Side-chain recognition between an antibody Fv and an ABM domain-containing protein

The target was an ABM domain-containing protein from the Bacteroidota/Chlorobiota group, or possibly one domain of it: MPVPTALADPTLARCDRGTVRLCRCCGHVALWFNGIALTMTREEMGTMRDTLDAVREAAARPGAVWGWSLRAETGRQKVVFELWGDDADVLANLLHEADAVLDLDAILLQTLGPRPRS

The starting binder was an antibody Fv with a heavy chain (HC) and a light chain (LC): VH: EVQLVESGGGLVQPGGSLRLSCVASGLTSDDYVDSWVRQAPGKGLEWVSAITDEGGFIYYSDSVKGRFTISRDSSMNTLYLQMDSLRVEDTAVYFCARTDLGYSSRFRPGFSYLHYWGQGTLVTVSS VL: QSVVTQPPSVSAAPGQKVTISCSGGSFFSIVERESWYQQLPGTAPKLLIYDDDKRPSGIPDRFSGSKSGTSATLDITGLQTGDEADYYCGTADQLKGTFVFGGGTKLTVL

Residues are numbered sequentially along each chain, not by an antibody scheme. All structures and binding effects described here were computed, and none was measured.

The site comprised a helical face of the target from E44 to A58, a loop around R61 to V65, and a strand from G67 to E73. In the starting model, CDR-L1 ran along this strand, with main-chain hydrogen bonds joining LC F27, S29 and V31 to target E73, R71 and S69, respectively. The side chains of LC F27, F28 and I30 each touched both helix and strand. LC L95 in CDR-L3 rested against target A54 and V55. At the loop, HC F57 met target P62 and G63, while HC R108 lay near the like charge of target R61. Each variant was compared with the template, the best design up to that point.

1. HC S104->D was predicted to be neutral. The serine, in CDR-H3, had only grazed target W66, and the aspartate made no lasting contact. The position was probably too peripheral for an added negative charge to matter, and the starting design remained the template.

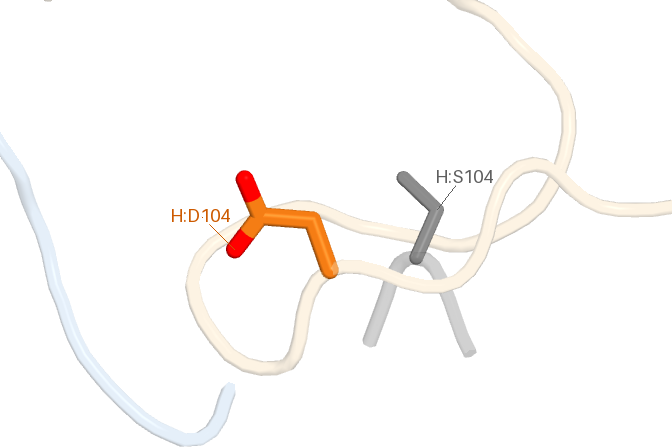
HC S104->D is shown with the old side chain gray and the new one orange; target residues, blue in close-ups, are too distant to appear here. The close-ups each come from a single predicted structure, whose polar contacts are dashed; only those that persist from model to model count as bonds in the text.

2. LC V31->N was disfavored by the calculation and was set aside. The valine had lain against target S69 and R71 while its backbone bonded to that of S69. The variant could not be placed reliably, so its contacts were unknown. Asparagine is more polar than valine and less inclined to form a strand, and either property may have suited this pairing poorly.

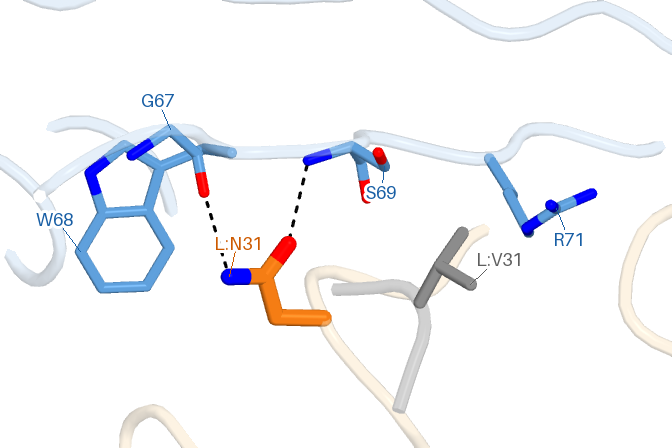
LC V31->N is shown with target G67, W68, S69 and R71.

3. HC F107->L/LC Q94->W was predicted to be strongly deleterious. In the template, HC F107 in CDR-H3 had no stable contact with the target, and LC Q94 in CDR-L3 only brushed target A58, R61 and W68. These light contacts did not explain so large a loss, and the variant gave no dependable model. Neither substitution could be blamed individually, and both were dropped.

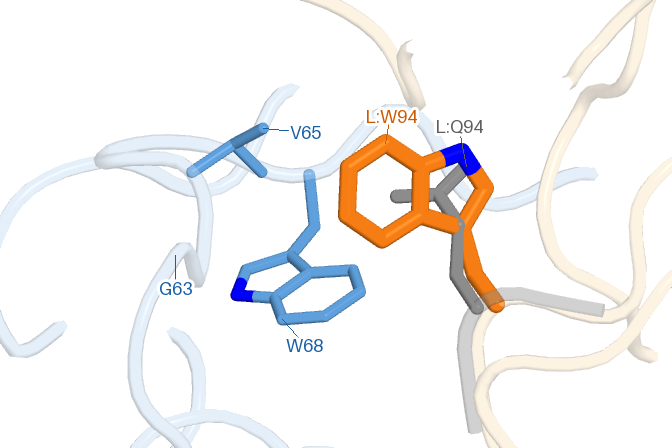
LC Q94->W is shown with target G63, V65 and W68.

4. The LC V31->I variant was predicted to bind better and became the template. Isoleucine preserved the main-chain bond to target S69 and the contacts with S69 and R71, and it also reached target L70 and V80. Like valine, it is nonpolar and beta-branched, which suits an extended backbone. Its extra carbon apparently covered more hydrophobic surface without disturbing the strand pairing.

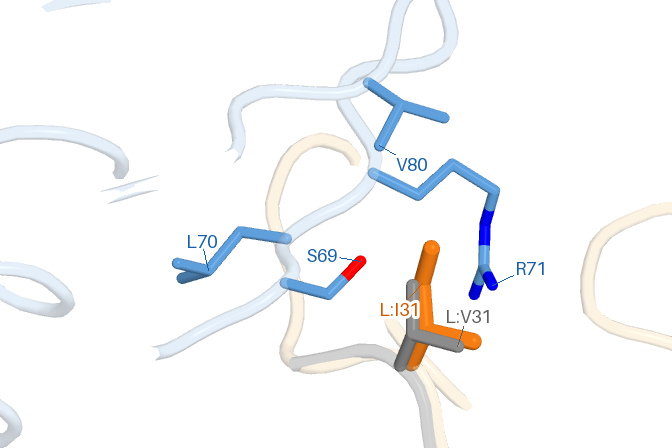
LC V31->I is shown with target S69, L70, R71 and V80.

5. LC S29->D was predicted to be harmless but brought no gain, so serine stayed. Both residues made the same backbone hydrogen bond with target R71. A carboxylate beside an arginine might suggest a salt bridge, but none appeared in the model. The position seemed to contribute chiefly through its main chain.

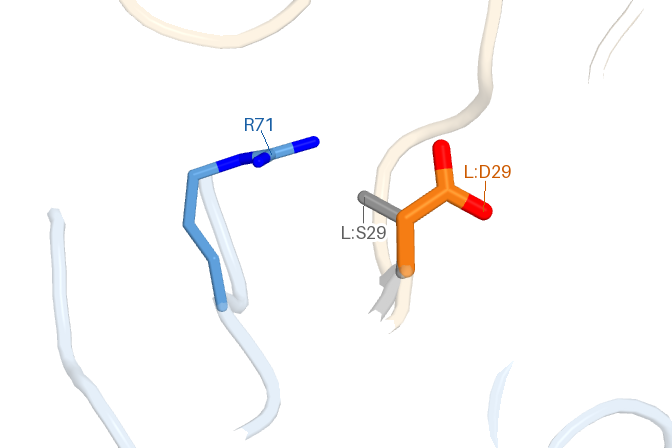
LC S29->D is shown beside target R71.

6. The calculation favored LC I30->V, which was carried forward. Isoleucine had touched target W68 and L70 in the template, and the smaller valine did the same. The difference arose nearby, where LC L95 gained a contact with target W68. Removing a carbon may have let the two LC loops settle more comfortably around that tryptophan, although the contacts of LC position 30 alone did not explain the gain.

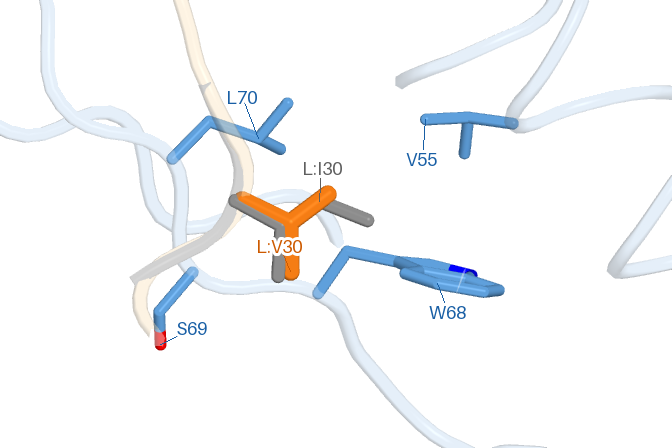
LC I30->V is shown with target V55, W68, S69 and L70.

7. LC Q94->F was predicted to be very harmful, and glutamine was retained. It had made only glancing contact with target W68, yet its replacement left the complex without a reliable arrangement. Both variants with an aromatic residue here had now fared badly, this one with no accompanying substitution. A ring may have been too bulky for the space, or glutamine may have supported the shape of CDR-L3.

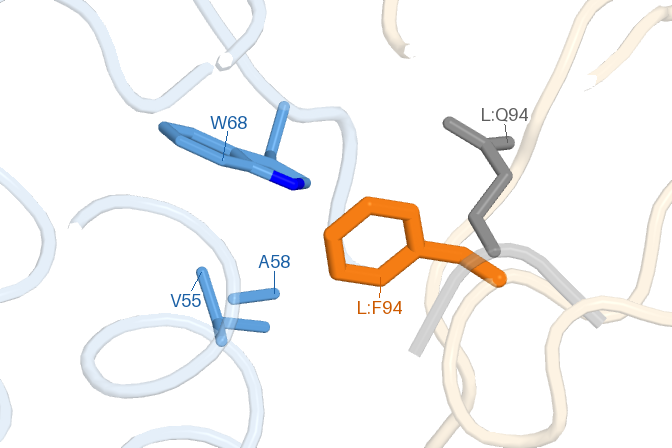
LC Q94->F is shown with target V55, A58 and W68.

8. The LC F28->L/S29->G variant was predicted to bind far worse and was discarded. LC F28 had nestled among target M48, T51, L52, L70, R71, A72 and F81. Leucine picked up target T47 but lost L52, R71 and F81. Glycine kept the backbone bond to target R71, while LC F27 lost target M40 and A72, and LC V30 lost target L70. Poorer filling of the pocket or a more flexible loop could each have contributed.

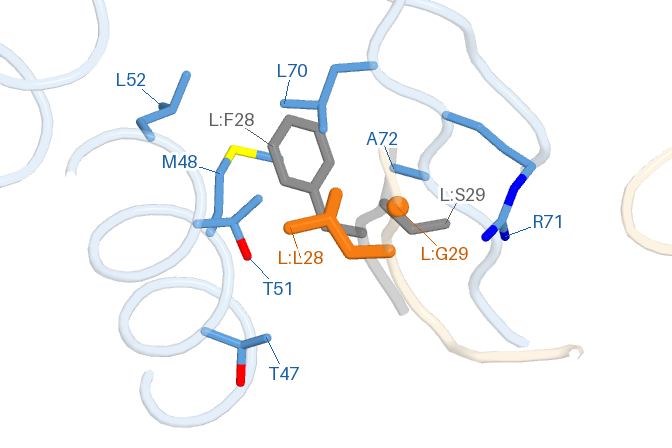
LC F28->L/S29->G is shown with target M48, T51, L52, L70, R71 and A72.

9. LC F28->L alone was strongly disfavored by the calculation, leaving the template unchanged. No trustworthy model of the new contacts emerged, but leucine was evidently enough to cause a large predicted loss without the neighboring glycine. Hydrophobic character by itself therefore seemed insufficient. The pocket between helix and strand probably required the length and flat surface of the ring to engage target L52 and F81.

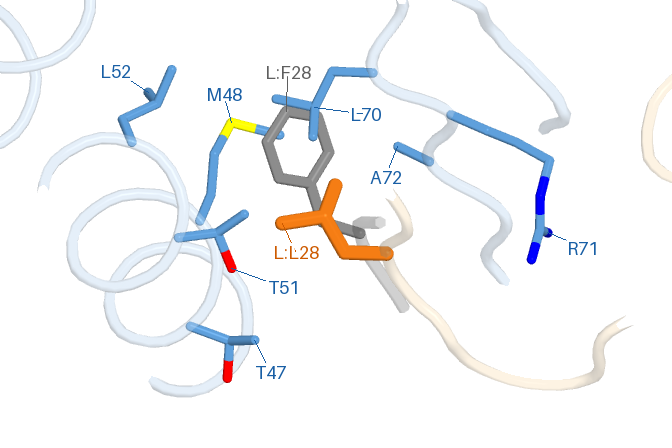
LC F28->L is shown with target T47, M48, T51, L52, L70 and A72.

10. LC F27->L was predicted to be deleterious and was not kept. The phenylalanine had spread across target L38, M40, E44, T47, A72, E73 and T74, whereas leucine retained only the main-chain bond to E73. The adjacent LC F28 also exchanged target L52, L70 and R71 for E44 and T47. A broad ring at LC position 27 thus appeared both to cover its own patch and to keep its neighbor seated.

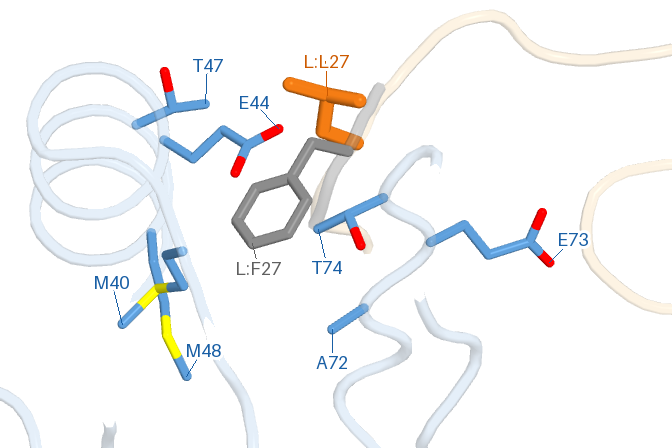
LC F27->L is shown with target M40, E44, T47, A72, E73 and T74.

11. LC F27->W/L95->I was predicted to be beneficial, and both substitutions entered the template. Tryptophan kept the backbone bond to target E73 and the contacts with E44, T47 and A72 to T74, gaining M48 while giving up L38 and M40. Isoleucine still met target A54 and V55 and kept a backbone hydrogen bond to target R61, but no longer touched W68. LC F28 also lost its contact with target R71. The gain may have reflected a closer fit rather than a wider footprint, and it could not be assigned to either substitution alone.

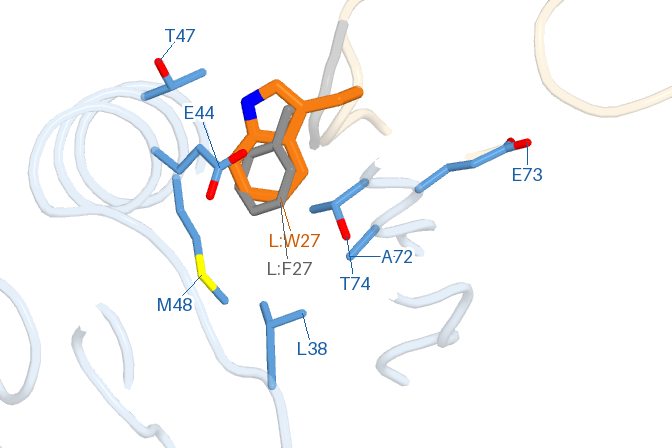
LC F27->W is shown with target E44, T47, M48, A72, E73 and T74.

12. The calculation strongly disfavored HC R106->E/LC S26->Y, and neither substitution was adopted. HC R106 in CDR-H3 had leaned on target W84, and LC S26 in CDR-L1 had formed a backbone hydrogen bond to target R71. The variant's position on the target was uncertain. Charge reversal in one loop and added bulk in the other were both plausible causes, which this pair could not separate.

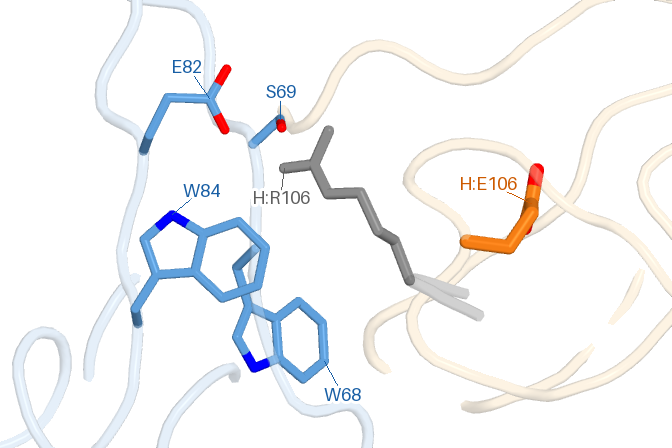
HC R106->E, overlaid on the template's pose, is shown with target W68, S69, E82 and W84.

13. LC I95->K was predicted to be severely harmful, so isoleucine remained. Lysine still reached target A54 and V55 and added T51, but the backbone hydrogen bond to target R61 disappeared, and LC W27 lost target T47. A charged side chain was probably ill suited to this largely nonpolar stretch of helix, particularly with the positive target R61 nearby.

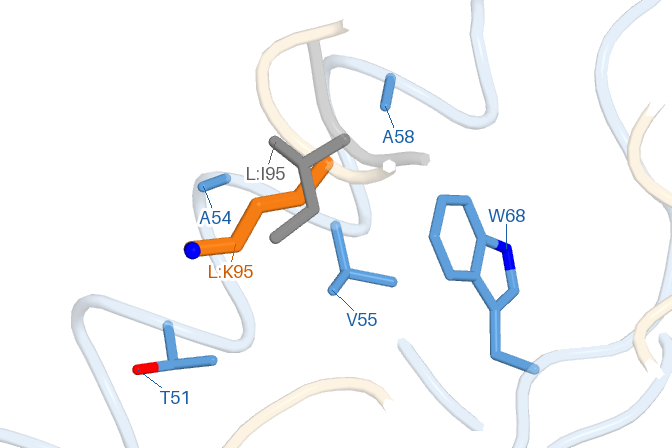
LC I95->K is shown with target T51, A54, V55, A58 and W68.

14. HC R106->Q was predicted to be neutral, and the template kept its arginine. Glutamine gave up the contact with target W84 and formed no steady replacement, which suggested that this contact was worth little. The large loss in variant 12 therefore more likely came from the negative charge of HC E106, from LC Y26, or from both, than from the removal of arginine itself.

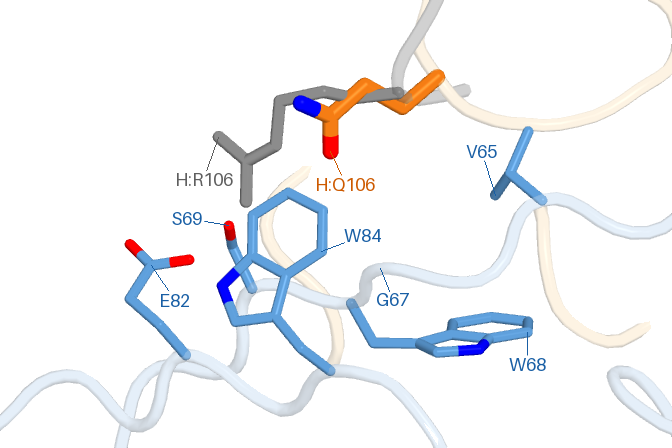
HC R106->Q is shown with target V65, W68, E82 and W84.

15. With LC F28->Q, the Fv was predicted to bind much worse, and the substitution was rejected. The ring had been surrounded by target M48, T51, L52, L70, A72 and F81, while the glutamine variant could not be positioned with confidence. An amide would probably find few hydrogen-bond partners in so hydrophobic a pocket and, like leucine, would fill it less well than phenylalanine.

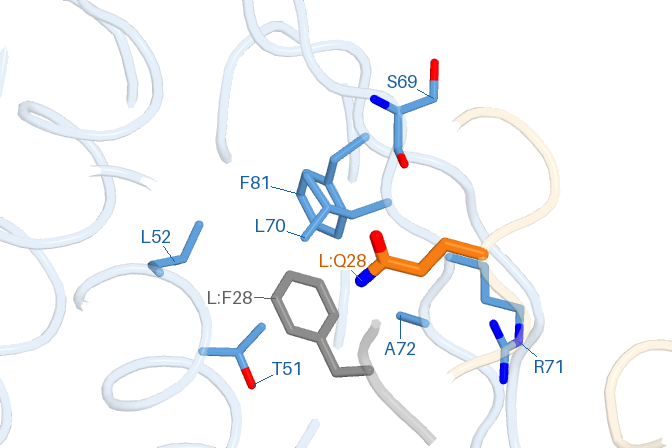
LC F28->Q, overlaid on the template's pose, is shown with target T51, L52, L70, A72 and F81.

16. LC I95->S was heavily disfavored by the calculation and was not carried forward. Serine still touched target A54 and V55, but the backbone hydrogen bond to target R61 was lost, as it had been with lysine. Since a small polar residue and a long charged one both fared badly, a branched hydrocarbon seemed necessary to cover the helix and hold the backbone in place.

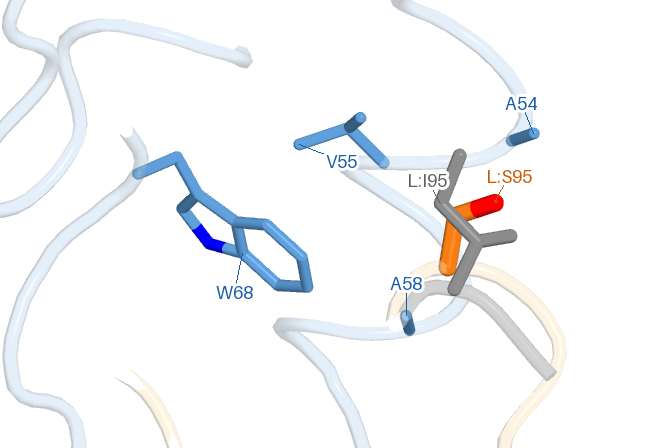
LC I95->S is shown with target A54, V55, A58 and W68.

The best design overall was variant 11: VH: EVQLVESGGGLVQPGGSLRLSCVASGLTSDDYVDSWVRQAPGKGLEWVSAITDEGGFIYYSDSVKGRFTISRDSSMNTLYLQMDSLRVEDTAVYFCARTDLGYSSRFRPGFSYLHYWGQGTLVTVSS VL: QSVVTQPPSVSAAPGQKVTISCSGGSWFSVIERESWYQQLPGTAPKLLIYDDDKRPSGIPDRFSGSKSGTSATLDITGLQTGDEADYYCGTADQIKGTFVFGGGTKLTVL

It carried LC F27->W/I30->V/V31->I/L95->I with an unchanged HC, and it was predicted to bind far better than the starting Fv. In its confidently modelled interface, HC R108 touched target V65 and hydrogen-bonded to the backbone of target G63.

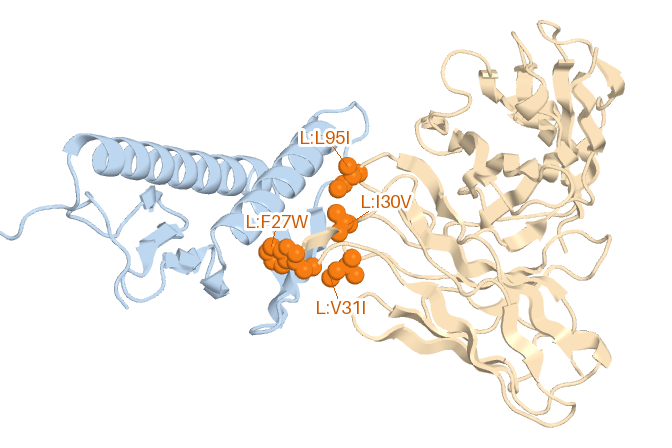
The final complex is shown with the target pale blue, the binder pale orange and the side chains that differ from the start as orange spheres.

For this target, the predictions favored a binder that paired its backbone with target S69, R71 and E73 through LC positions 31, 29 and 27, and set hydrophobic side chains between that strand and the helix. They favored an aromatic ring at LC 27, tryptophan in the best design, and phenylalanine in the pocket at LC 28. Size mattered in both directions, with valine preferred to isoleucine at LC 30 and the reverse at LC 31. At LC 95, leucine or isoleucine suited target A54 and V55 and preserved the backbone bond to R61. HC 104, HC 106 and LC 29 tolerated the single polar substitutions tried. The predictions argued against leucine in place of either CDR-L1 ring, polar or charged residues at LC 28, 31 and 95, and aromatic bulk at LC 94.